# Fitting a minibinder to the helix and strand of a bacterial acetyltransferase

The surface covered by this binder was an α-helix and the neighboring N-terminal strand of a bacterial GNAT family acetyltransferase. Small alanine and threonine side chains lined the middle of the helix, with charged residues toward its ends and along the strand.

The target sequence: MEIRDVTSADIPAAVILWSRVGLTRPWNPPETDLQRALDGPTSTVLGAFDGERGLVGTAMVGHDGHRGWIYYLAVDSGHRSTGLGRQLMAAAETWLRAEGAVKVQLMIRSGNDAVLGFYDHLGYEDSDVQVRSKWLDR

The starting binder, 92 residues long: SEYSLEELEEIFFALAEEYRRARASGGSSYEVLQRIYNELQRLYEQLERLLERIRRNKRSEEDREDEQFALTIMRMLEKYMDRVAEMMRRAR

The predicted pose of the binder on its target:
């Protein structure tokens, strides 16, 4: 298993993986976000590559001068319970630390208790804040 | 000399800070950039030797984690070396 930055050539595989694991929506296609993360000076997308199966996991990671953020943590269903999610998170955290970040954050959908346990085990805590959002293109 | 993973990790993050400062300044001398490049390359080689040792004696989940961490750092070092080489070309 190799964990490295994905490239533009990997975008179709990443989008397929994200669709299979339920991370995409028809009204918010991710290809532009993925390319921007790859092109940006403070962000990237990490991929886990199985020599036989190709891209089997991702983590999008970046920082905004204040905090690190992780998005699009995805693990192929055939690789769940293998520790791959933890490996991707560790690589993302290492990347952020090398970039100078001292704290990383992520968002979890309400009611997703199984995923809370995963992040709790990795040392992620409730930030005691609400996330509020506004669409700027509507 | 033979370094532990923890020692190489400390070297990596210190070197990553030097790299960040060089990247931000935009005016680092060729000599400074060459030193950073050489240190990145030396660290990469030390991680290669550590990786070979881990793989020869691999017996535990901690060894698998150490292998993955070393590989992750090596991928970041490749990217940093490419960037510093580009900066060196501009400084000449």
């Amino acid at each position: 298993m190799e964990i490295r930055d994905v490239t533009s050539a990997d975008i179709p595989a990443a989008v397929i993986l994200w669709s299979r694991v339920g991370l995409t929506r028809p009204w918010n296609p991710p290809e532009t976000d993925l390319q921007r993360a790859l092109d940006g000076p403070t962000s990237t997308v990490l991929g886990a590559f199985d020599g036989e199966r190709g891209l089997v996991g991702t983590a999008m990671v970046g920082h905004d001068g204040h905090r690190g953020w992780i998005y699009y943590l995805a693990v192929d269903s055939g690789h769940r319970s293998t520790g791959l999610g933890r490996q991707l998170m560790a690589a993302a955290e290492t990347w952020l630390r090398a970039e100078g970040a001292v704290k990383v954050q992520l968002m979890i959908r309400s009611g997703n208790d199984a995923v809370l346990g995963f992040y709790d085990h990795l040392g992620y805590e409730d930030s005691d804040v609400q996330v509020r959002s506004k669409w700027l293109d509507r | 000399s033979e370094y532990s993973l923890e020692e190489l990790e400390e070297i990596f993050f210190a070197l990553a800070e030097e790299y960040r400062r060089a990247r931000a300044s935009g005016g680092s001398s060729y000599e400074v950039l060459q030193r950073i490049y050489n240190e990145l390359q030396r660290l990469y080689e030390q991680l290669e030797r550590l990786l070979e040792r881990i793989r020869r004696n691999k017996r535990s989940e901690e060894d698998r984690e150490d292998e993955q961490f070393a590989l992750t750092i090596m991928r970041m070092l490749e990217k940093y070396m490419d960037r510093v080489a580009e900066m060196m070309r501009r400084a000449r």

The binder met this surface with its first and third helices. Each variant was built on the best design so far, called the reference, and compared with it. All structures and outcomes here came from computation, and none was measured.

## Phe13 to Ile and Arg20 to Gly

In the binder's first helix, Phe13 lay against the target's Thr94, Arg97 and Ala98. Arg20 hydrogen-bonded to the backbone of Ala98 and touched Glu99 and Gly100. Predicted affinity after these mutations stood far below that of the reference, and both were dropped.

The variant could not be placed reliably on the target. Isoleucine lacks the broad aromatic face, while glycine has no side chain and tends to destabilize helices, so either could have been responsible.

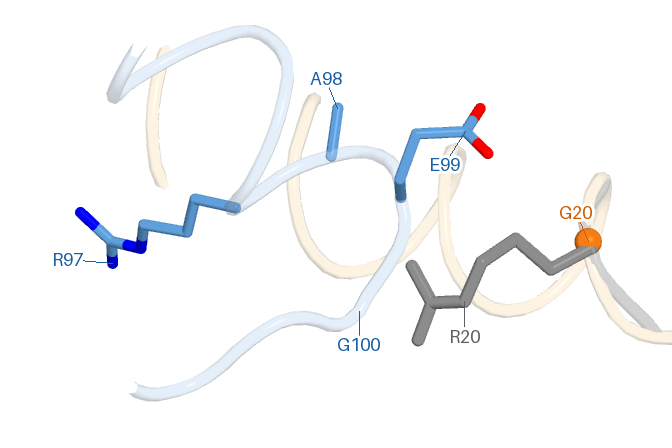
Arg20 to Gly, laid onto the earlier pose, with the old side chain in gray, the new residue in orange and the target's Arg97, Ala98, Glu99 and Gly100 in blue. Only one of the repeated predictions is pictured each time, with dashes for its possible hydrogen bonds; the text goes by what most predictions agree on, which may be fewer bonds.

## Glu9 to Arg

Glu9, in the binder's first helix, formed a salt bridge with the target's Arg97. The binder bearing arginine here was predicted to stick about as well as the reference, which stayed unchanged.

Arg9 put a positive charge near Arg97, but the binder's Glu10 took over the salt bridge, which probably cushioned the reversal.

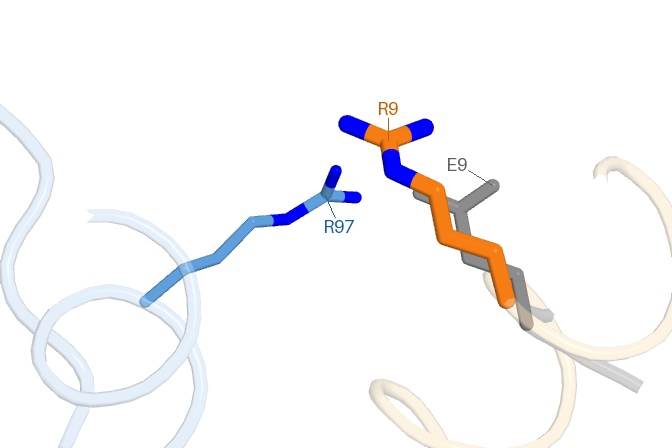
Glu9 to Arg beside the target's Arg97.

## Arg20 to Ser and Tyr80 to Ile

The binder's Arg20 reached the end of the target helix at Ala98, while Tyr80, in the third helix, only grazed Ala98 and Glu99. The prediction for the pair: a far worse binder, which was set aside.

No dependable pose emerged. Both replacements shortened side chains facing the same patch, and their effects could not be separated.

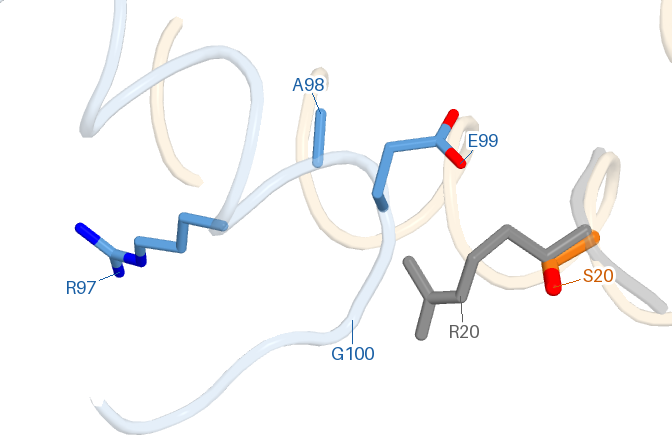
Arg20 to Ser, overlaid on the earlier pose near the target's Arg97, Ala98, Glu99 and Gly100.

## Phe69 to Leu and Arg75 to His

Both positions lay in the binder's third helix. Phe69 rested on the target's Thr94, and Arg75 made a salt bridge with Glu2 while leaning against Arg4. With these mutations, the binder ended up binding better in the model and became the new reference.

Leu69 still touched Thr94, and His75 hydrogen-bonded to Glu2 while staying against Arg4. The binder's Glu10 replaced Glu9 as the partner of Arg97, and its Arg23 lost a salt bridge to Glu99. A mostly neutral histidine may sit more comfortably beside Arg4 than another arginine does, though neither mutation was tested alone.

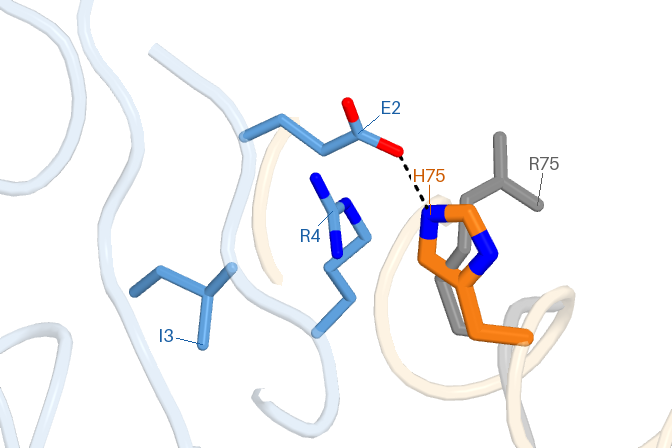
Arg75 to His alongside the target's Glu2, Ile3 and Arg4.

## Phe13 to Leu

The binder's Phe13 spanned Thr94, Arg97 and Ala98 on the target helix. With leucine there, computed affinity fell far below that of the reference, so phenylalanine stayed.

The model found no convincing placement, this time after a single mutation. Being hydrophobic was apparently not enough: a flat ring probably covered this shallow surface in a way that neither leucine nor isoleucine could.

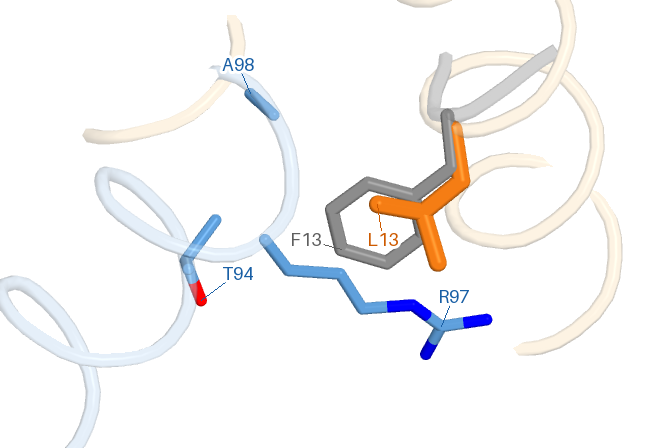
Phe13 to Leu, superimposed on the earlier pose against the target's Thr94, Arg97 and Ala98.

## His75 to Met

The binder's His75 hydrogen-bonded to Glu2 and touched Arg4 on the target strand. The methionine variant was predicted to hold the target less well than the reference and was discarded.

Met75 kept the Arg4 contact but lost the hydrogen bond. Salt bridges from the binder's Glu10 to Arg97 and Glu61 to Arg86 also disappeared, despite small packing gains elsewhere. Position 75 seemed to benefit from a polar group for Glu2, which both arginine and histidine had supplied.

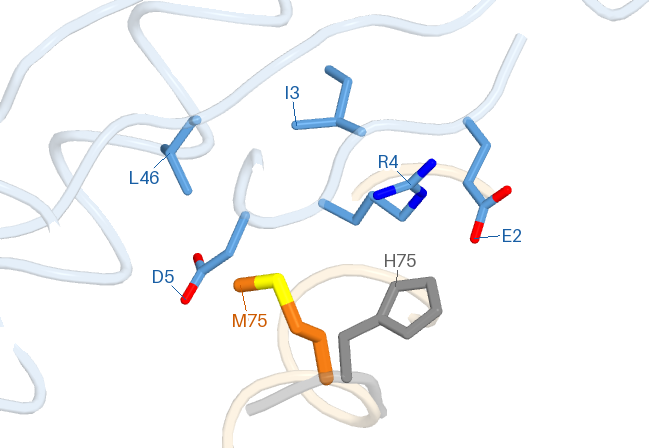
His75 to Met near the target's Glu2, Ile3, Arg4, Asp5 and Leu46.

## Gln68 to Leu

In the reference, Gln68 of the binder's third helix only brushed the target's Met1, Glu2, Ile3 and Gln87. The computed verdict on leucine: a far better binder, and the new reference.

Leu68 nestled against those same residues, where the target's N-terminus ran beside the helix. A nonpolar side chain likely suited Met1 and Ile3, and it avoided the cost of stripping water from an amide. Farther along, the binder's Tyr80 gained a hydrogen bond to the Ala98 backbone and Arg83 a salt bridge to Glu99, while Glu61 let go of Arg86.

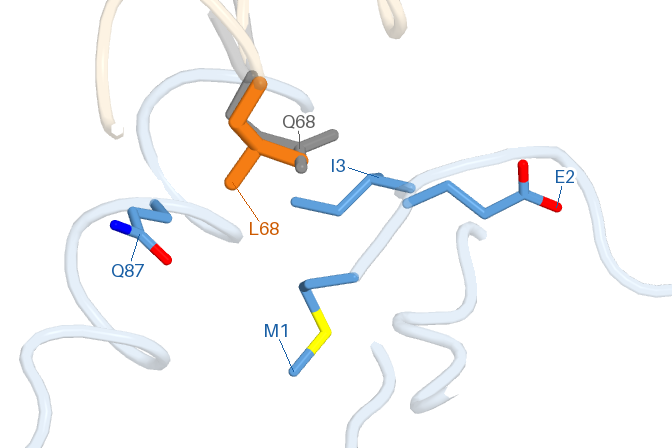
Gln68 to Leu among the target's Met1, Glu2, Ile3 and Gln87.

## Ala16 to Ile and Tyr80 to Lys

Ala16, in the binder's first helix, sat against the target's Ala98, and Tyr80 now hydrogen-bonded to both the Ala98 backbone and Glu99. As for this pair, the binder ended up far weaker in the prediction, and neither mutation was kept.

Its position on the target was uncertain. Isoleucine may have crowded a close alanine-to-alanine contact, or flexible lysine may have been a poor substitute for tyrosine, even with a charge suited to Glu99.

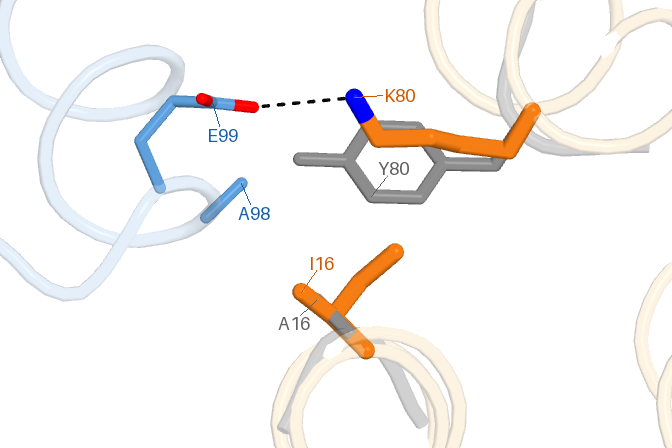
Tyr80 to Lys and Ala16 to Ile near the target's Ala98 and Glu99.

## Tyr80 to Val

Here the binder's Tyr80, with its hydrogen bonds to the target's Ala98 and Glu99, was changed alone. Modelled affinity dropped far below that of the reference, and the tyrosine was retained.

Again there was no trustworthy pose. Valine is short and has no hydroxyl, so a need for tyrosine's reach and hydrogen bonding would explain this result. It would also fit the earlier variants containing Ile80 and Lys80.

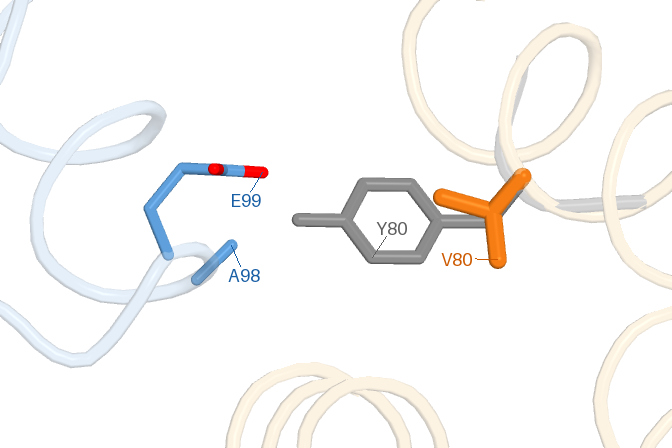
Tyr80 to Val, placed on the earlier pose beside the target's Ala98 and Glu99.

## Phe13 to Leu, with Leu68 present

The binder's Phe13 still covered the target's Thr94, Arg97 and Ala98 when this mutation came up on the newer reference. The variant was expected to stick far worse and was not carried forward.

Once more it had no reliable placement. The added packing at Leu68 apparently could not make up for the missing ring.

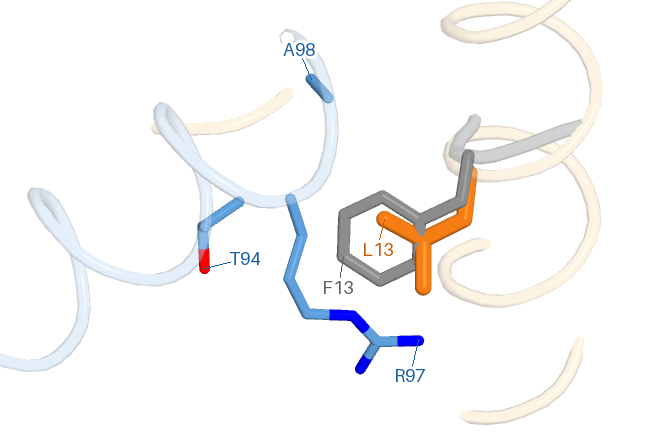
Phe13 to Leu in the Leu68 design, overlaid on the earlier pose with the target's Thr94, Arg97 and Ala98.

## Arg64 to Lys

Arg64, in the binder's third helix, had no consistent contact with the target. The prediction for lysine: essentially no change in binding, so the reference stayed as it was.

Lys64 made no lasting contact either, and a swap that preserved the charge presumably altered little.

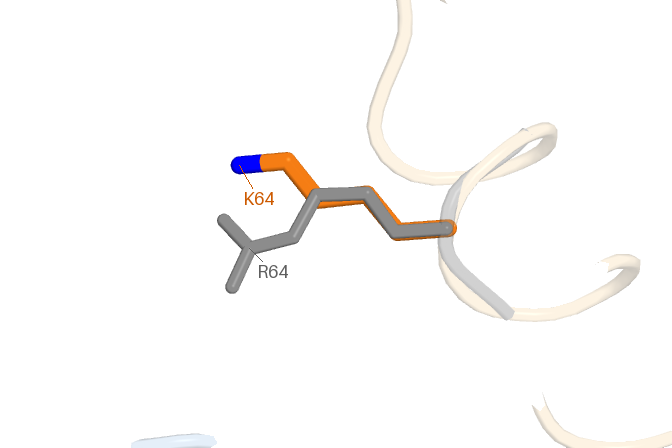
Arg64 to Lys, with no target residue close enough to be drawn.

## Glu10 to Asp and Met76 to Tyr

The binder's Glu10 paired with the target's Arg97, and Met76, in the third helix, lay against Thr94 and Trp95. With both changed, the binder came out far worse at binding in the model, and the variant was rejected.

No credible pose was found. Aspartate may have been too short for the salt bridge, or tyrosine too bulky and rigid for the space methionine filled.

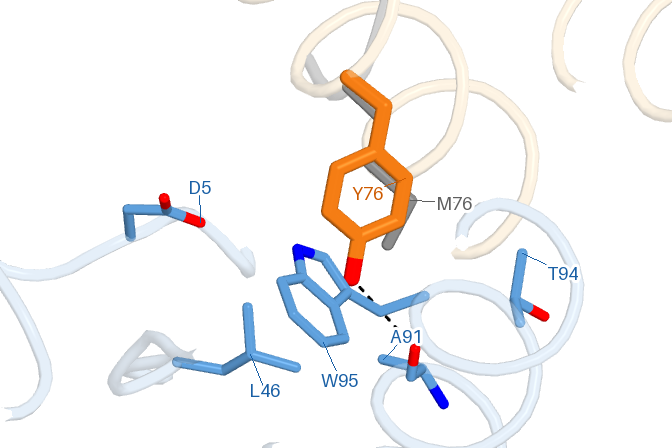
Met76 to Tyr near the target's Asp5, Leu46, Ala91, Thr94 and Trp95.

## Thr72 to Arg

Thr72, in the binder's third helix, touched Ile3 on the target's strand and Ala91 on its helix. Predicted affinity with arginine stood far below that of the reference, which was kept.

Arg72 lay against Ala90 and Ala91 and no longer touched Ile3. The binder's Leu68 lost Met1 and Glu2, and Glu10 lost Arg97, although Arg23 regained Glu99. The long, charged side chain probably did not fit this nonpolar spot and disturbed the packing around it.

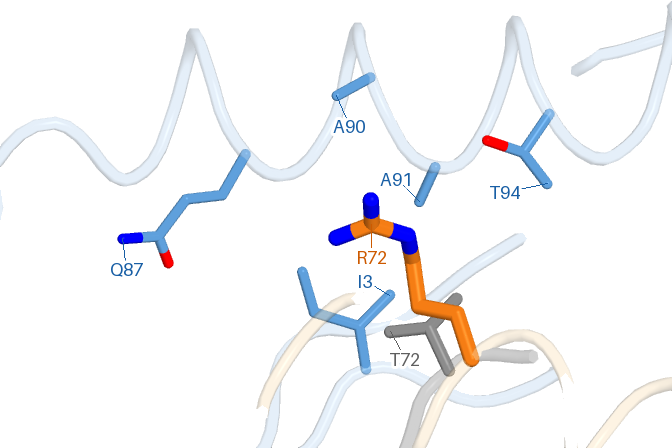
Thr72 to Arg among the target's Ile3, Gln87, Ala90, Ala91 and Thr94.

## Thr72 to Ala

The same binder threonine, between the target's Ile3 and Ala91, was next changed to alanine. This binder was predicted to stick better than the reference and took its place.

Ala72 touched only Ile3, but its neighbors gained contacts: Glu61 with the target's Arg86, Glu65 with Gln87, and Ile73 with Thr94. The binder's Arg20 lost touch with Gly100. A small, helix-favoring residue may have let the third helix settle more snugly, consistent with arginine's poor showing here.

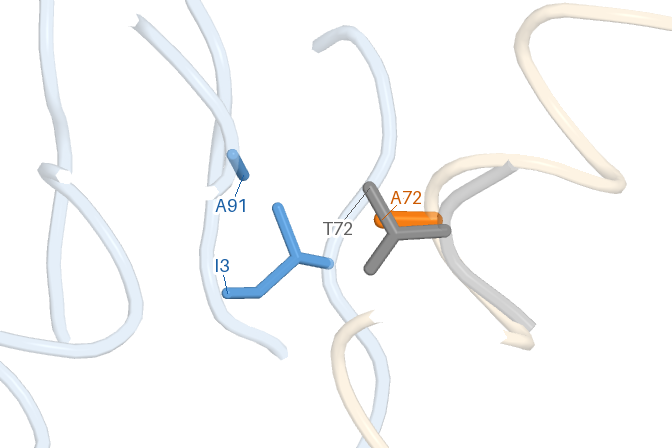
Thr72 to Ala beside the target's Ile3 and Ala91.

## Ile11 to Met

Ile11, in the binder's first helix, made no persistent contact with the target. As for methionine, the binder ended up binding about as well as before in the model, and the mutation was not adopted.

Met11 also stayed off the target. The binder's Lys79 picked up a contact with Asp5 and Glu9 lost a hydrogen bond to Thr94, with little apparent net effect.

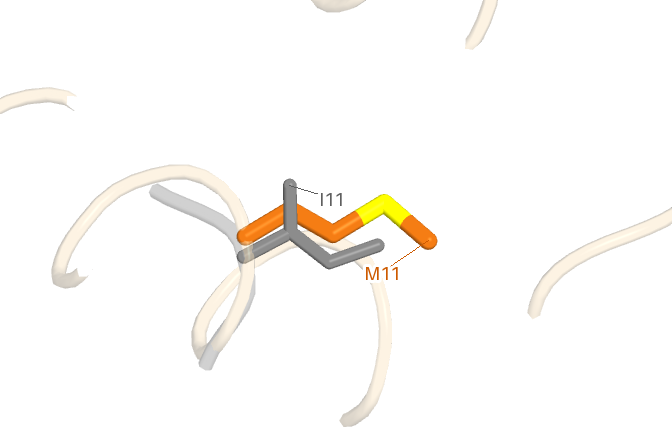
Ile11 to Met, with no target residue near enough to be shown.

## Ile54 to Leu and Met76 to Phe

Ile54, in the binder's second helix, had no regular target contact, whereas Met76 now rested against the target's Ala91 and Trp95. Computed affinity after these mutations was far below that of the reference, and both were dropped.

The binder shifted, bringing Phe76 against the target's Val15 and breaking the hydrogen bonds from Glu9 to Thr94 and His75 to Glu2. Leu54 remained out of contact. As with Tyr76, a ring may have been too bulky for the original site, though neither aromatic was tried alone.

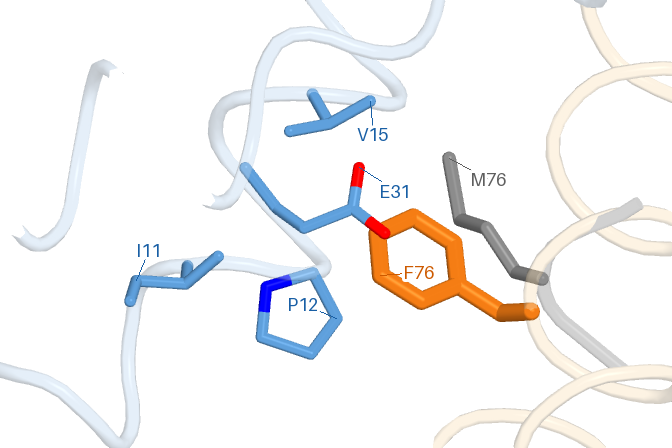
Met76 to Phe, with the old binder laid onto the new pose near the target's Ile11, Pro12, Val15 and Glu31.

## The final design

The best design overall was the Thr72 to Ala variant, which also carried Gln68 to Leu, Phe69 to Leu and Arg75 to His. It was predicted to bind far better than the starting binder, and its interface was modelled with confidence.

Its sequence: SEYSLEELEEIFFALAEEYRRARASGGSSYEVLQRIYNELQRLYEQLERLLERIRRNKRSEEDREDELLALAIMHMLEKYMDRVAEMMRRAR

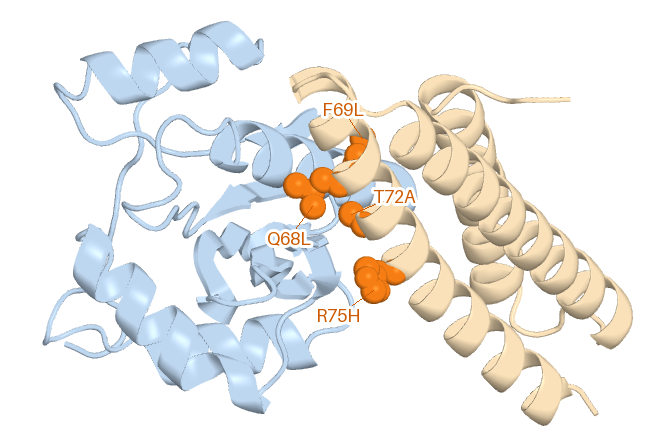
The whole final complex, with the target in pale blue, the binder in pale orange and the side chains that differ from the start as orange spheres.

## What this target wants from a binder

At the end of the target helix, the predictions favored an aromatic ring at binder position 13, across Thr94, Arg97 and Ala98, and a tyrosine at 80 for hydrogen bonds to Ala98 and Glu99. Aliphatic replacements at either position were disfavored.

Along the target strand, they favored nonpolar leucine at binder position 68 against Met1 and Ile3, small alanine at 72, and a polar partner for Glu2, such as histidine, at 75. A long, charged side chain at 72 was one to avoid.

The best model also kept the binder's Ala16, Arg20 and Met76, although the case against bulk at 16, short residues at 20 and rings at 76 rested only on paired mutations. Around the rim, it matched the target's Arg86 and Arg97 with glutamates and Glu99 with arginine, but those salt bridges came and went. Overall, the predictions favored a close fit in the middle of the site, with more freedom in the charges at its edges.